# Reading a minibinder's interface through its mutants

The starting design is a 76-residue minibinder that lays two helices against its target, a secreted protein.

Target sequence: MTSAAERPLLFLDVDGPLIPFGTSPDHPQAAATGAPTPADQGNPLLERLDPGIGPRLLALGCDLVWATTWMEKANEVVAPRIGLPNLPVADWPDTAADAGPDPRGLHWKTRRLVEWAAGRPFIWVDDEISSMDRLWVAAQHPGPSLLHRVEPARGLTDADLSAITDWLDLVTPR

Starting binder: SRETIRVRLVAAKTGRSVEADLNETEIDALRQLFGATITFEDDRLTITLTPTDAEDARDLDNFFDYREELEAAAAQ

A model of the two together, with the target as the first chain:
């Protein structure tokens, strides 16, 4: 039984990690296209979901949070297909009141995810993460973080889940 | 406690430089992301950064642009 310390957060994207896209022999219709958008989430793309991935994500022992343009549709459509319960959903408010524009190369989610985490250890699983995101988070987030980029053509693999588990063992032993 | 130290950052291939106040976590991130050589001379810590490919080079340029913006804002 762990101490009263808060569990790490895991911010989970849909397009890429859960719905692979891009060049792959196993997913030819995702080839040569950019990331799907919520408006482009037709039924054929949902067939790419792995129904077994949800229990594996739950087994990580993190507080899972949707970090996706699917917003609440992730709970309505994606979660039941992969065996996840309803999760909290990160919001994307307008940043007009924020200090200055985001630096070039910063992912549009990055600032908000750090705010949402509020100093908690967190993992961010996404197919679009740059060195600028890693440097910005190092500057702005006081706690541990793992910005875990997945290959969009494959989505989350066993190797990805192992790397995440290894990191969790380093920052939250036992 | 996020103590910072004043450093001079140098892009090895271009000689581009910027001064910045960085904490230990930021310095560790730079060392992880790029080839980093740390030297001390004239009472100044210099971190020389060497990107390993074109993507790293672009990310390093973006980072230097960002630090230059922060330094310009702090000077007013």
């Amino acid at each position: 039984m762990t101490s009263a310390a808060e569990r790490p957060l895991l911010f989970l994207d849909v397009d890429g990690p859960l719905i692979p896209f891009g060049t792959s022999p196993d997913h030819p219709q995702a080839a040569a296209t950019g990331a799907p958008t919520p408006a482009d989430q037709g039924n054929p793309l949902l067939e790419r979901l792995d129904p077994g991935i949800g229990p594996r994500l739950l087994a990580l022992g993190c507080d899972l949070v949707w970090a996706t343009t699917w917003m609440e549709k992730a709970n309505e459509v994606v979660a039941p297909r992969i065996g996840l319960p309803n999760l909290p959903v990160a919001d994307w408010p307008d940043t007009a009141a924020d200090a200055g524009p985001d630096p070039r190369g910063l992912h549009w989610k990055t600032r908000r995810l750090v705010e949402w985490a509020a100093g908690r250890p967190f993992i961010w699983v996404d197919d679009e993460i740059s060195s600028m995101d890693r440097l910005w988070v190092a500057a702005q987030h006081p706690g541990p973080s793992l910005l875990h980029r997945v290959e969009p053509a494959r989505g989350l693999t066993d190797a990805d889940l192992s790397a995440i588990t290894d990191w969790l063992d380093l920052v939250t032993p036992r | 406690s996020r103590e910072t130290i004043r450093v001079r950052l140098v892009a090895a291939k271009t000689g581009r430089s910027v001064e910045a106040d960085l904490n230990e976590t930021e310095i560790d991130a730079l060392r992880q992301l790029f080839g980093a050589t740390i030297t001390f001379e004239d009472d100044r810590l210099t971190i020389t950064l060497t990107p390993t490919d074109a993507e790293d080079a672009r990310d390093l340029d973006n980072f230097f642009d960002y630090r230059e913006e922060l330094e310009a804002a702090a000077a007013q």

The binder sits on a helical stretch of the target, from Ser131 to Gln140, and on nearby loops. Its first helix meets the target's Ser131, Arg134, Leu135, Ala138 and Ala139. Its second covers the target's Ser131, Met132, Leu135, Trp136 and Pro103, with a salt bridge from binder Asp65 to target Arg104. Binder Arg2 reaches from a loop to the target's backbone.

All structures and effects on binding here are computed estimates, untested by experiment. Each mutant is made from the best design so far and compared with it, and mutated residues always belong to the binder.

## 1. Arg2 to Trp and Asn62 to Trp

Arg2 hydrogen-bonds to the backbone of the target's Ala138, Ala139 and His141, while Asn62, in the second helix, rests against target Arg104. Here both become tryptophan, and predicted binding is greatly diminished. The mutant cannot be placed reliably on the target. Bulky rings may suit these polar spots poorly, though either mutation could be responsible.

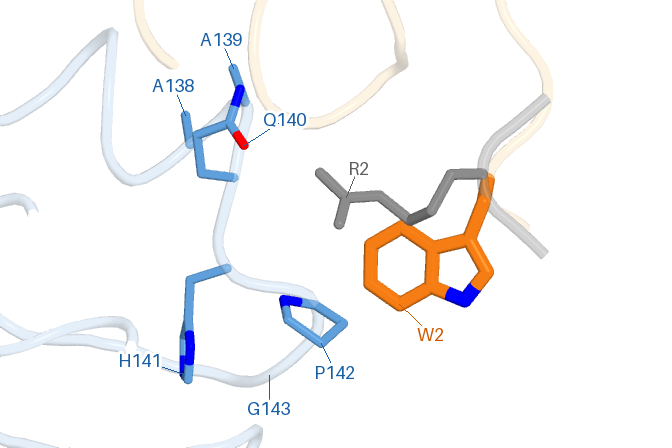
Arg2 to Trp (old side chain gray, new orange) on the earlier pose, near target Ala138, Ala139 and His141 (blue). In every panel, a dashed line is a polar contact in that particular model; only those that persist from model to model count as bonds in the text.

## 2. Asn23 to Gly and Tyr66 to Gln

Loop residue Asn23 only grazes the target's Ala138 and Ala139. Tyr66, in the second helix, lies against the target's Pro103, Met132 and Trp136. The pair of mutations seems to cut predicted affinity sharply, and no dependable pose emerges. Glutamine probably covers that nonpolar patch less well than a ring, although glycine could also loosen the loop.

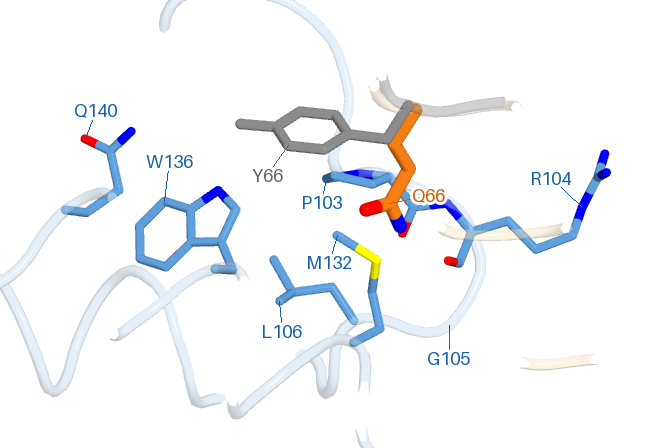
Tyr66 to Gln on the earlier pose, near target Pro103, Met132 and Trp136.

## 3. Leu33 to Ile and Phe34 to Leu

Leu33, in the first helix, contacts the target's Ser131, Arg134 and Leu135. Phe34, in the following loop, brushes target Ser131 and Leu135. Against the best design so far, this mutant ranks far lower for predicted binding, and its placement is uncertain. Both new residues are hydrophobic, which suggests that shape matters at one or both positions.

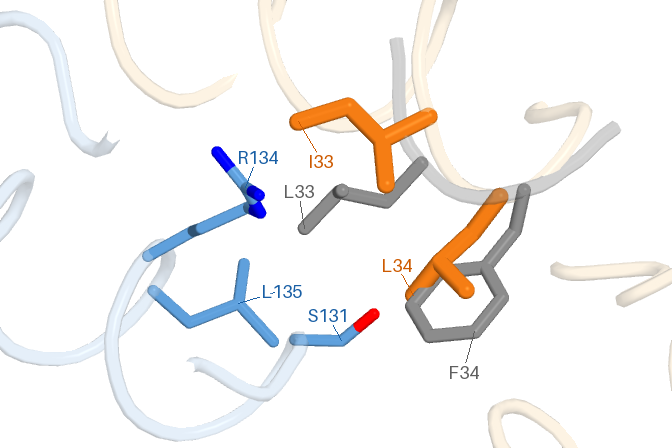
Leu33 to Ile and Phe34 to Leu on the earlier pose, beside target Ser131, Arg134 and Leu135.

## 4. Phe63 to Tyr

Phe63, in the second helix, lies against the target's Met132 and Leu135. With tyrosine there, the complex is predicted to bind more tightly, and this mutant becomes the best design so far. Tyr63 keeps the same partners, while binder Tyr66 gains a hydrogen bond to target Gln140. The ring preserves the nonpolar contact, and its added hydroxyl may shift the helix into a better fit.

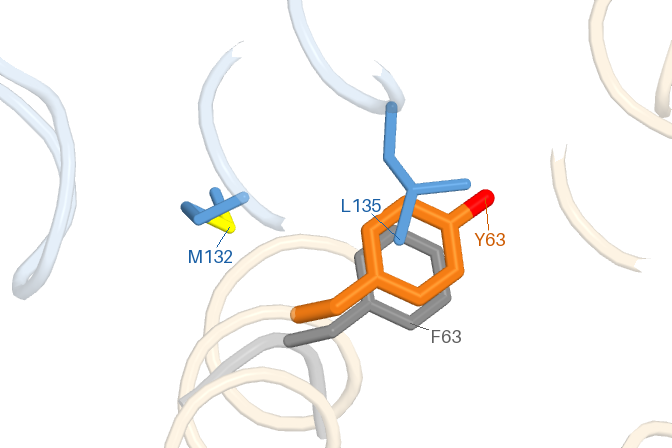
Phe63 to Tyr, with target Met132 and Leu135.

## 5. Arg2 to Ile and Asn23 to Thr

Arg2 now bonds to the backbone of the target's Ala138 and His141 and touches its Pro142, while Asn23 skims target Ala138. The modeled complex with both mutations is likely about as tight as before, so neither is kept. Neither new residue holds a lasting contact, and binder Thr25 loses touch with target Ala138. Arg2's hydrogen bonds thus appear dispensable, at least in this combination.

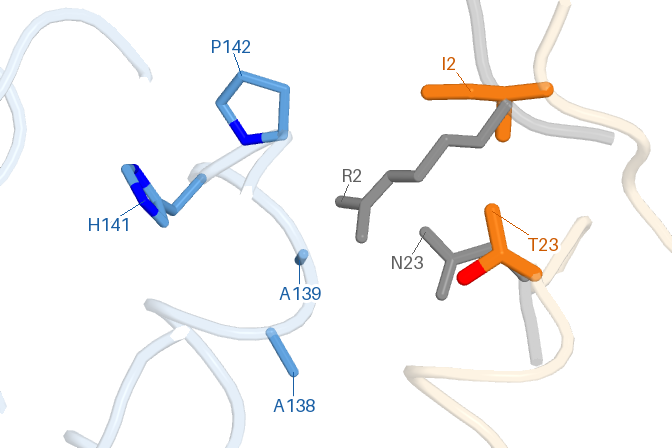
Arg2 to Ile and Asn23 to Thr, near target Ala138, Ala139, His141 and Pro142.

## 6. Leu33 to Val and Tyr63 to Leu

Both old residues touch target Leu135, with Leu33 also reaching the target's Ser131 and Arg134, and Tyr63 its Met132. This mutant's affinity is estimated to be much lower than that of the best design so far. It finds no convincing position on the target. Both replacements are smaller and may leave gaps around target Leu135, but their effects cannot be separated.

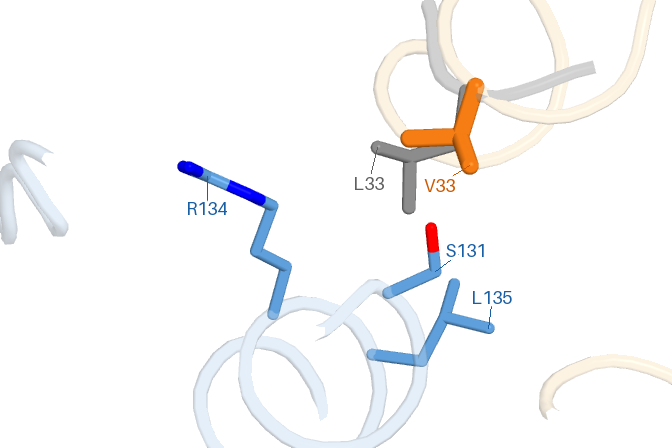
Leu33 to Val on the earlier pose, beside target Ser131, Arg134 and Leu135.

## 7. Leu30 to Lys and Arg67 to Val

Leu30, in the first helix, leans on target Leu135, and Arg67, in the second, just reaches target Ala139. Replacing both greatly diminishes predicted binding and leaves the pose unresolved. Putting a charge against a nonpolar leucine is a plausible cause, though valine is also a poor helix former.

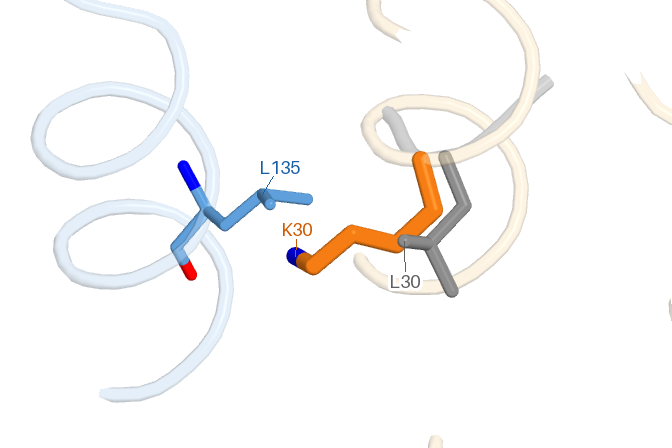
Leu30 to Lys on the earlier pose, next to target Leu135.

## 8. Asn62 to Asp

Asn62 sits against target Arg104, and aspartate offers nearly the same shape with a negative charge. The mutation seems to reduce predicted affinity steeply. Yet Asp62 keeps the contact and forms a salt bridge with that arginine, while binder Asp59 gains a hydrogen bond to target Ser131. These contacts do not explain the loss, a reminder that a new salt bridge guarantees nothing.

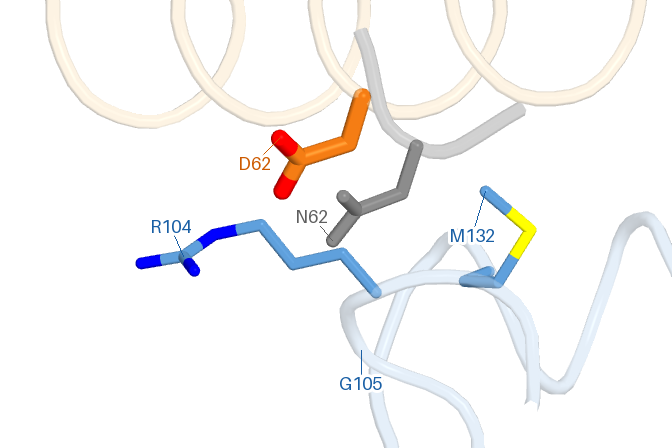
Asn62 to Asp, with target Arg104, Gly105 and Met132.

## 9. Ala11 to Asn and Asp59 to Leu

Ala11, in the first strand, has no regular contact with the target. Asp59, in the second helix, touches target Ser131 and hydrogen-bonds to its backbone. The double mutant ranks far below the best design so far for predicted binding and lacks a trustworthy pose. Leucine's side chain cannot make that bond, a likely cost, although Asn11 might also disturb the binder's fold.

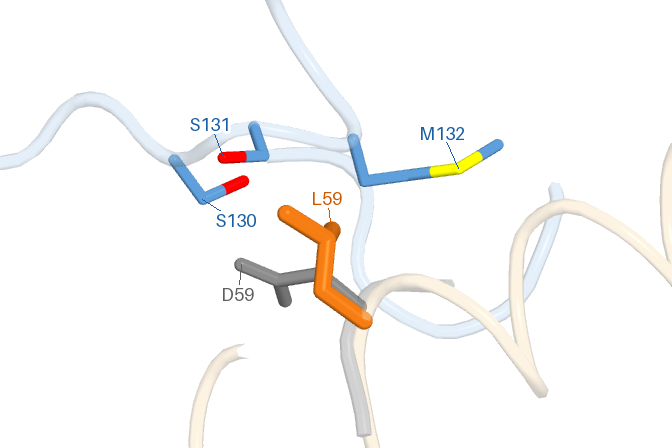
Asp59 to Leu on the earlier pose, near target Ser130, Ser131 and Met132.

## 10. Glu19 to Asp and Tyr66 to Trp

Glu19, in the second strand, makes no sustained target contact. Tyr66 covers the target's Pro103, Met132 and Trp136 and hydrogen-bonds to its Gln140. The mutant complex is predicted to bind more tightly, so both mutations carry forward into the new best design so far.

Trp66 gives up the hydrogen bond but keeps the nonpolar partners and adds target Ala139. Binder Asn23 gains a bond to the backbone of target Ala138, while Asp19 stays out of the interface. The broader ring is a plausible explanation, but neither mutation is tested alone.

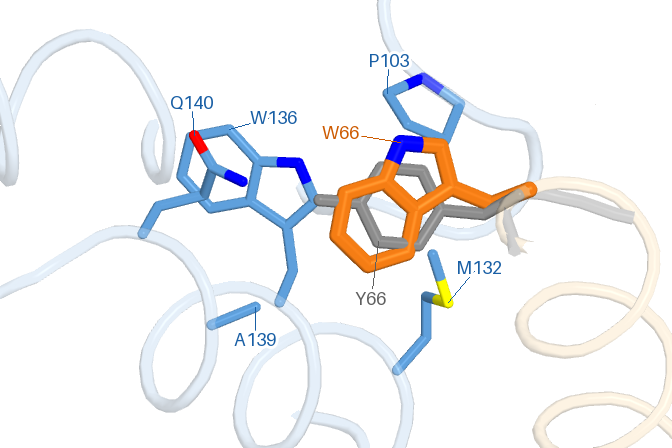
Tyr66 to Trp, with target Pro103, Met132, Trp136, Ala139 and Gln140.

## 11. Arg2 to Tyr and Ala29 to Ile

Arg2 bonds to the backbone of the target's Ala138, Ala139 and His141 and touches its Pro142. Ala29, in the first helix, lightly meets target Leu135 and Ala138. The modeled complex bearing both mutations is likely looser than with the best design so far.

Tyr2 holds on only to the target's His141 and Pro142. Ile29 presses against target Arg134 and Leu135, and binder Asp56 loses a hydrogen bond to target Ser131. The added bulk may nudge the binder out of position.

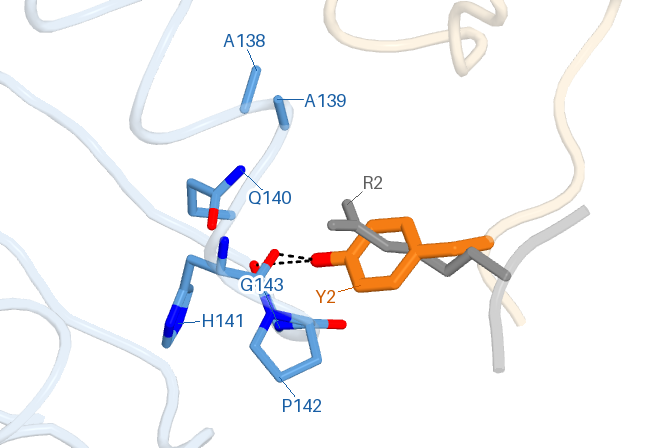
Arg2 to Tyr, near target Ala138, Ala139, His141 and Pro142.

## 12. Leu33 to His and Asp56 to Ser

Leu33 spans the target's Ser131, Arg134 and Leu135, while Asp56, in the second helix, hydrogen-bonds to the same serine. This mutant's estimated affinity is far below that of the best design so far. His33 still meets target Ser131 and Arg134 but misses Leu135, and Ser56 has no stable contact. Either the lost nonpolar contact or the lost hydrogen bond could account for the drop.

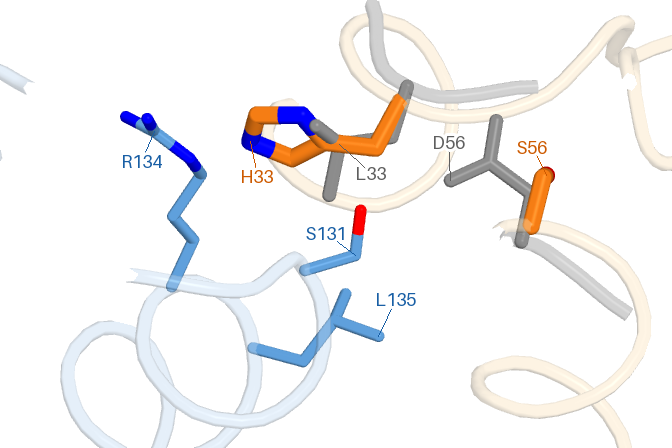
Leu33 to His and Asp56 to Ser, with target Ser131, Arg134 and Leu135.

## 13. Leu30 to Trp and Asp59 to Val

Leu30 contacts target Leu135. Asp59 bonds to the backbone of target Ser131 and lies against both it and Met132. Together the mutations greatly diminish predicted binding, and the binder's placement is unreliable. Tryptophan may be too large for its space, and valine, like leucine earlier, cannot supply the aspartate's hydrogen bond.

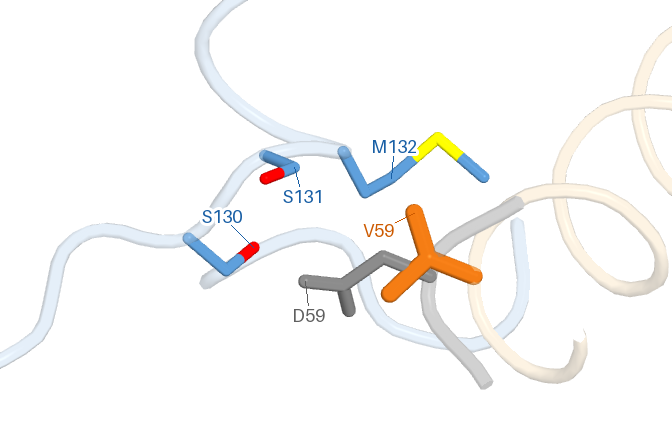
Asp59 to Val, near target Ser130, Ser131 and Met132.

## 14. Asn23 to Leu

Asn23 hydrogen-bonds to the backbone of target Ala138. Leucine seems to leave predicted affinity about the same and is not adopted. Leu23 settles against target Ala139. Binder Thr25 swaps its packing against target Ala138 for a backbone hydrogen bond, and binder Arg2 loses its bond to target Ala139. These exchanges may roughly cancel.

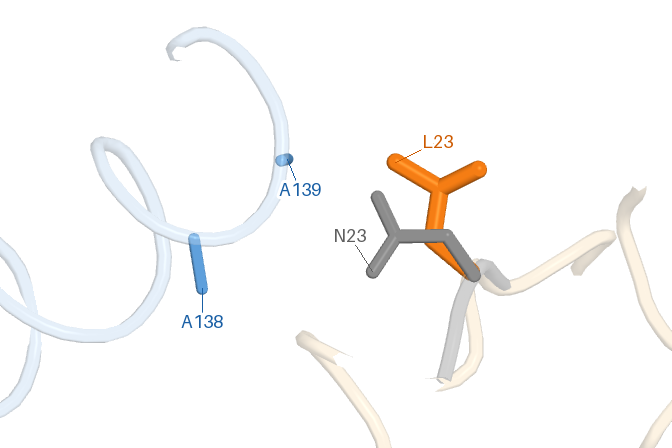
Asn23 to Leu, beside target Ala138 and Ala139.

## 15. Arg2 to Met and Asn23 to Phe

Both old residues bond to the backbone of target Ala138, and Arg2 also reaches the target's Ala139, His141 and Pro142. Compared with the best design so far, the mutant ranks lower for predicted binding.

Met2 keeps no consistent contact, while Phe23 rests on target Ala139. Binder Thr25 again trades packing for a bond to target Ala138, and binder Asn62 gains one to the backbone of target Arg104. However, binder Trp66 loses contact with target Met132. Since Arg2 was replaced without cost earlier, that shift may matter more than the arginine's bonds.

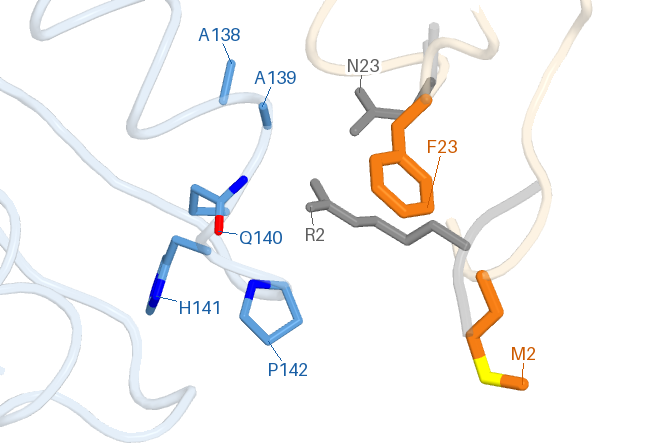
Arg2 to Met and Asn23 to Phe, near target Ala138, Ala139, His141 and Pro142.

## 16. Tyr63 to Ser

Tyr63 covers the target's Met132 and Leu135. With serine in its place, the complex is predicted to bind far less tightly, and no reliable pose remains. Serine keeps a hydroxyl but lacks the ring. As the only mutation here, it suggests that the ring's nonpolar bulk is central to this position.

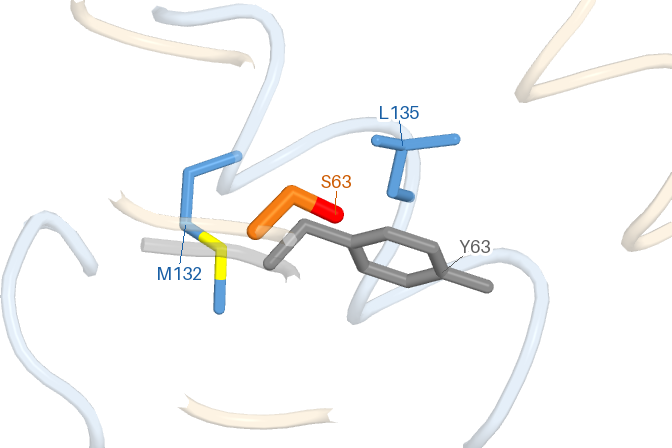
Tyr63 to Ser on the earlier pose, beside target Met132 and Leu135.

## 17. Thr25 to Met and Tyr63 to Val

Thr25, in the first helix, touches target Ala138, and Tyr63 meets target Met132 and Leu135. The modeled complex with both mutations is likely much looser than with the best design so far.

Met25 hardly reaches the alanine. Val63 keeps both partners, and binder Trp66 gains contact with target Leu135. However, the binder's Arg2, Asn23 and Asp56 lose hydrogen bonds to the target's Ala139, Ala138 and Ser131, respectively. Valine may underfill the ring's space and shift the binder, though Met25 could contribute.

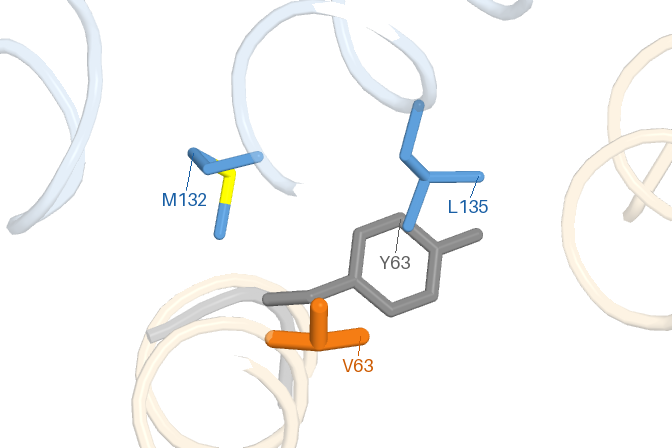
Tyr63 to Val, with target Met132 and Leu135.

## The resulting design

The best design overall is mutant 10, which carries Glu19 to Asp, Phe63 to Tyr and Tyr66 to Trp. Its predicted binding is far better than that of the starting design, and its interface is modeled with confidence.

Final binder: SRETIRVRLVAAKTGRSVDADLNETEIDALRQLFGATITFEDDRLTITLTPTDAEDARDLDNYFDWREELEAAAAQ

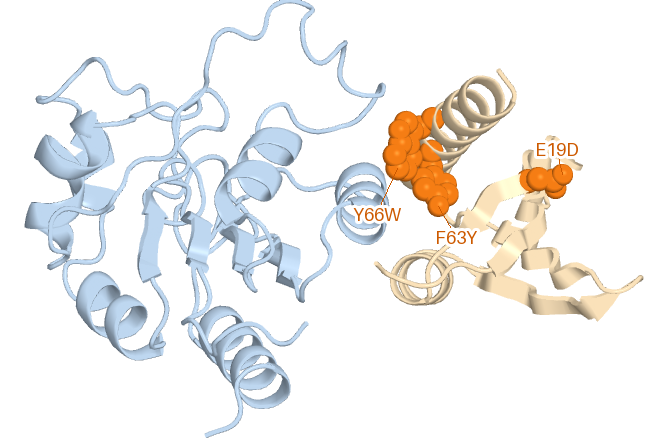
The final complex, with the target pale blue, the binder pale orange and side chains that differ from the start as orange spheres.

## What this target wants

The predictions favor a close nonpolar fit around the target's Met132, Leu135 and Trp136. On the binder, that means an aromatic ring at position 63, with tyrosine preferred to phenylalanine, and a large ring at 66, where the best design has tryptophan. Leu30, Leu33 and Phe34 complete the cover over target Leu135.

They also favor keeping binder Asp56 and Asp59 to hydrogen-bond with target Ser131, and neutral Asn62 beside target Arg104. Binder positions 2 and 23, near the target's Ala138 and Ala139, tolerate some replacements, though none improves predicted binding.

The models argue against small side chains at 63, aspartate at 62, hydrophobic residues at 59, and changes of shape or polarity at 30 and 33. The evidence is firmest for positions 62 and 63, which are mutated alone. The lessons for 30, 33, 34, 56, 59 and 66 come from paired mutations and remain tentative.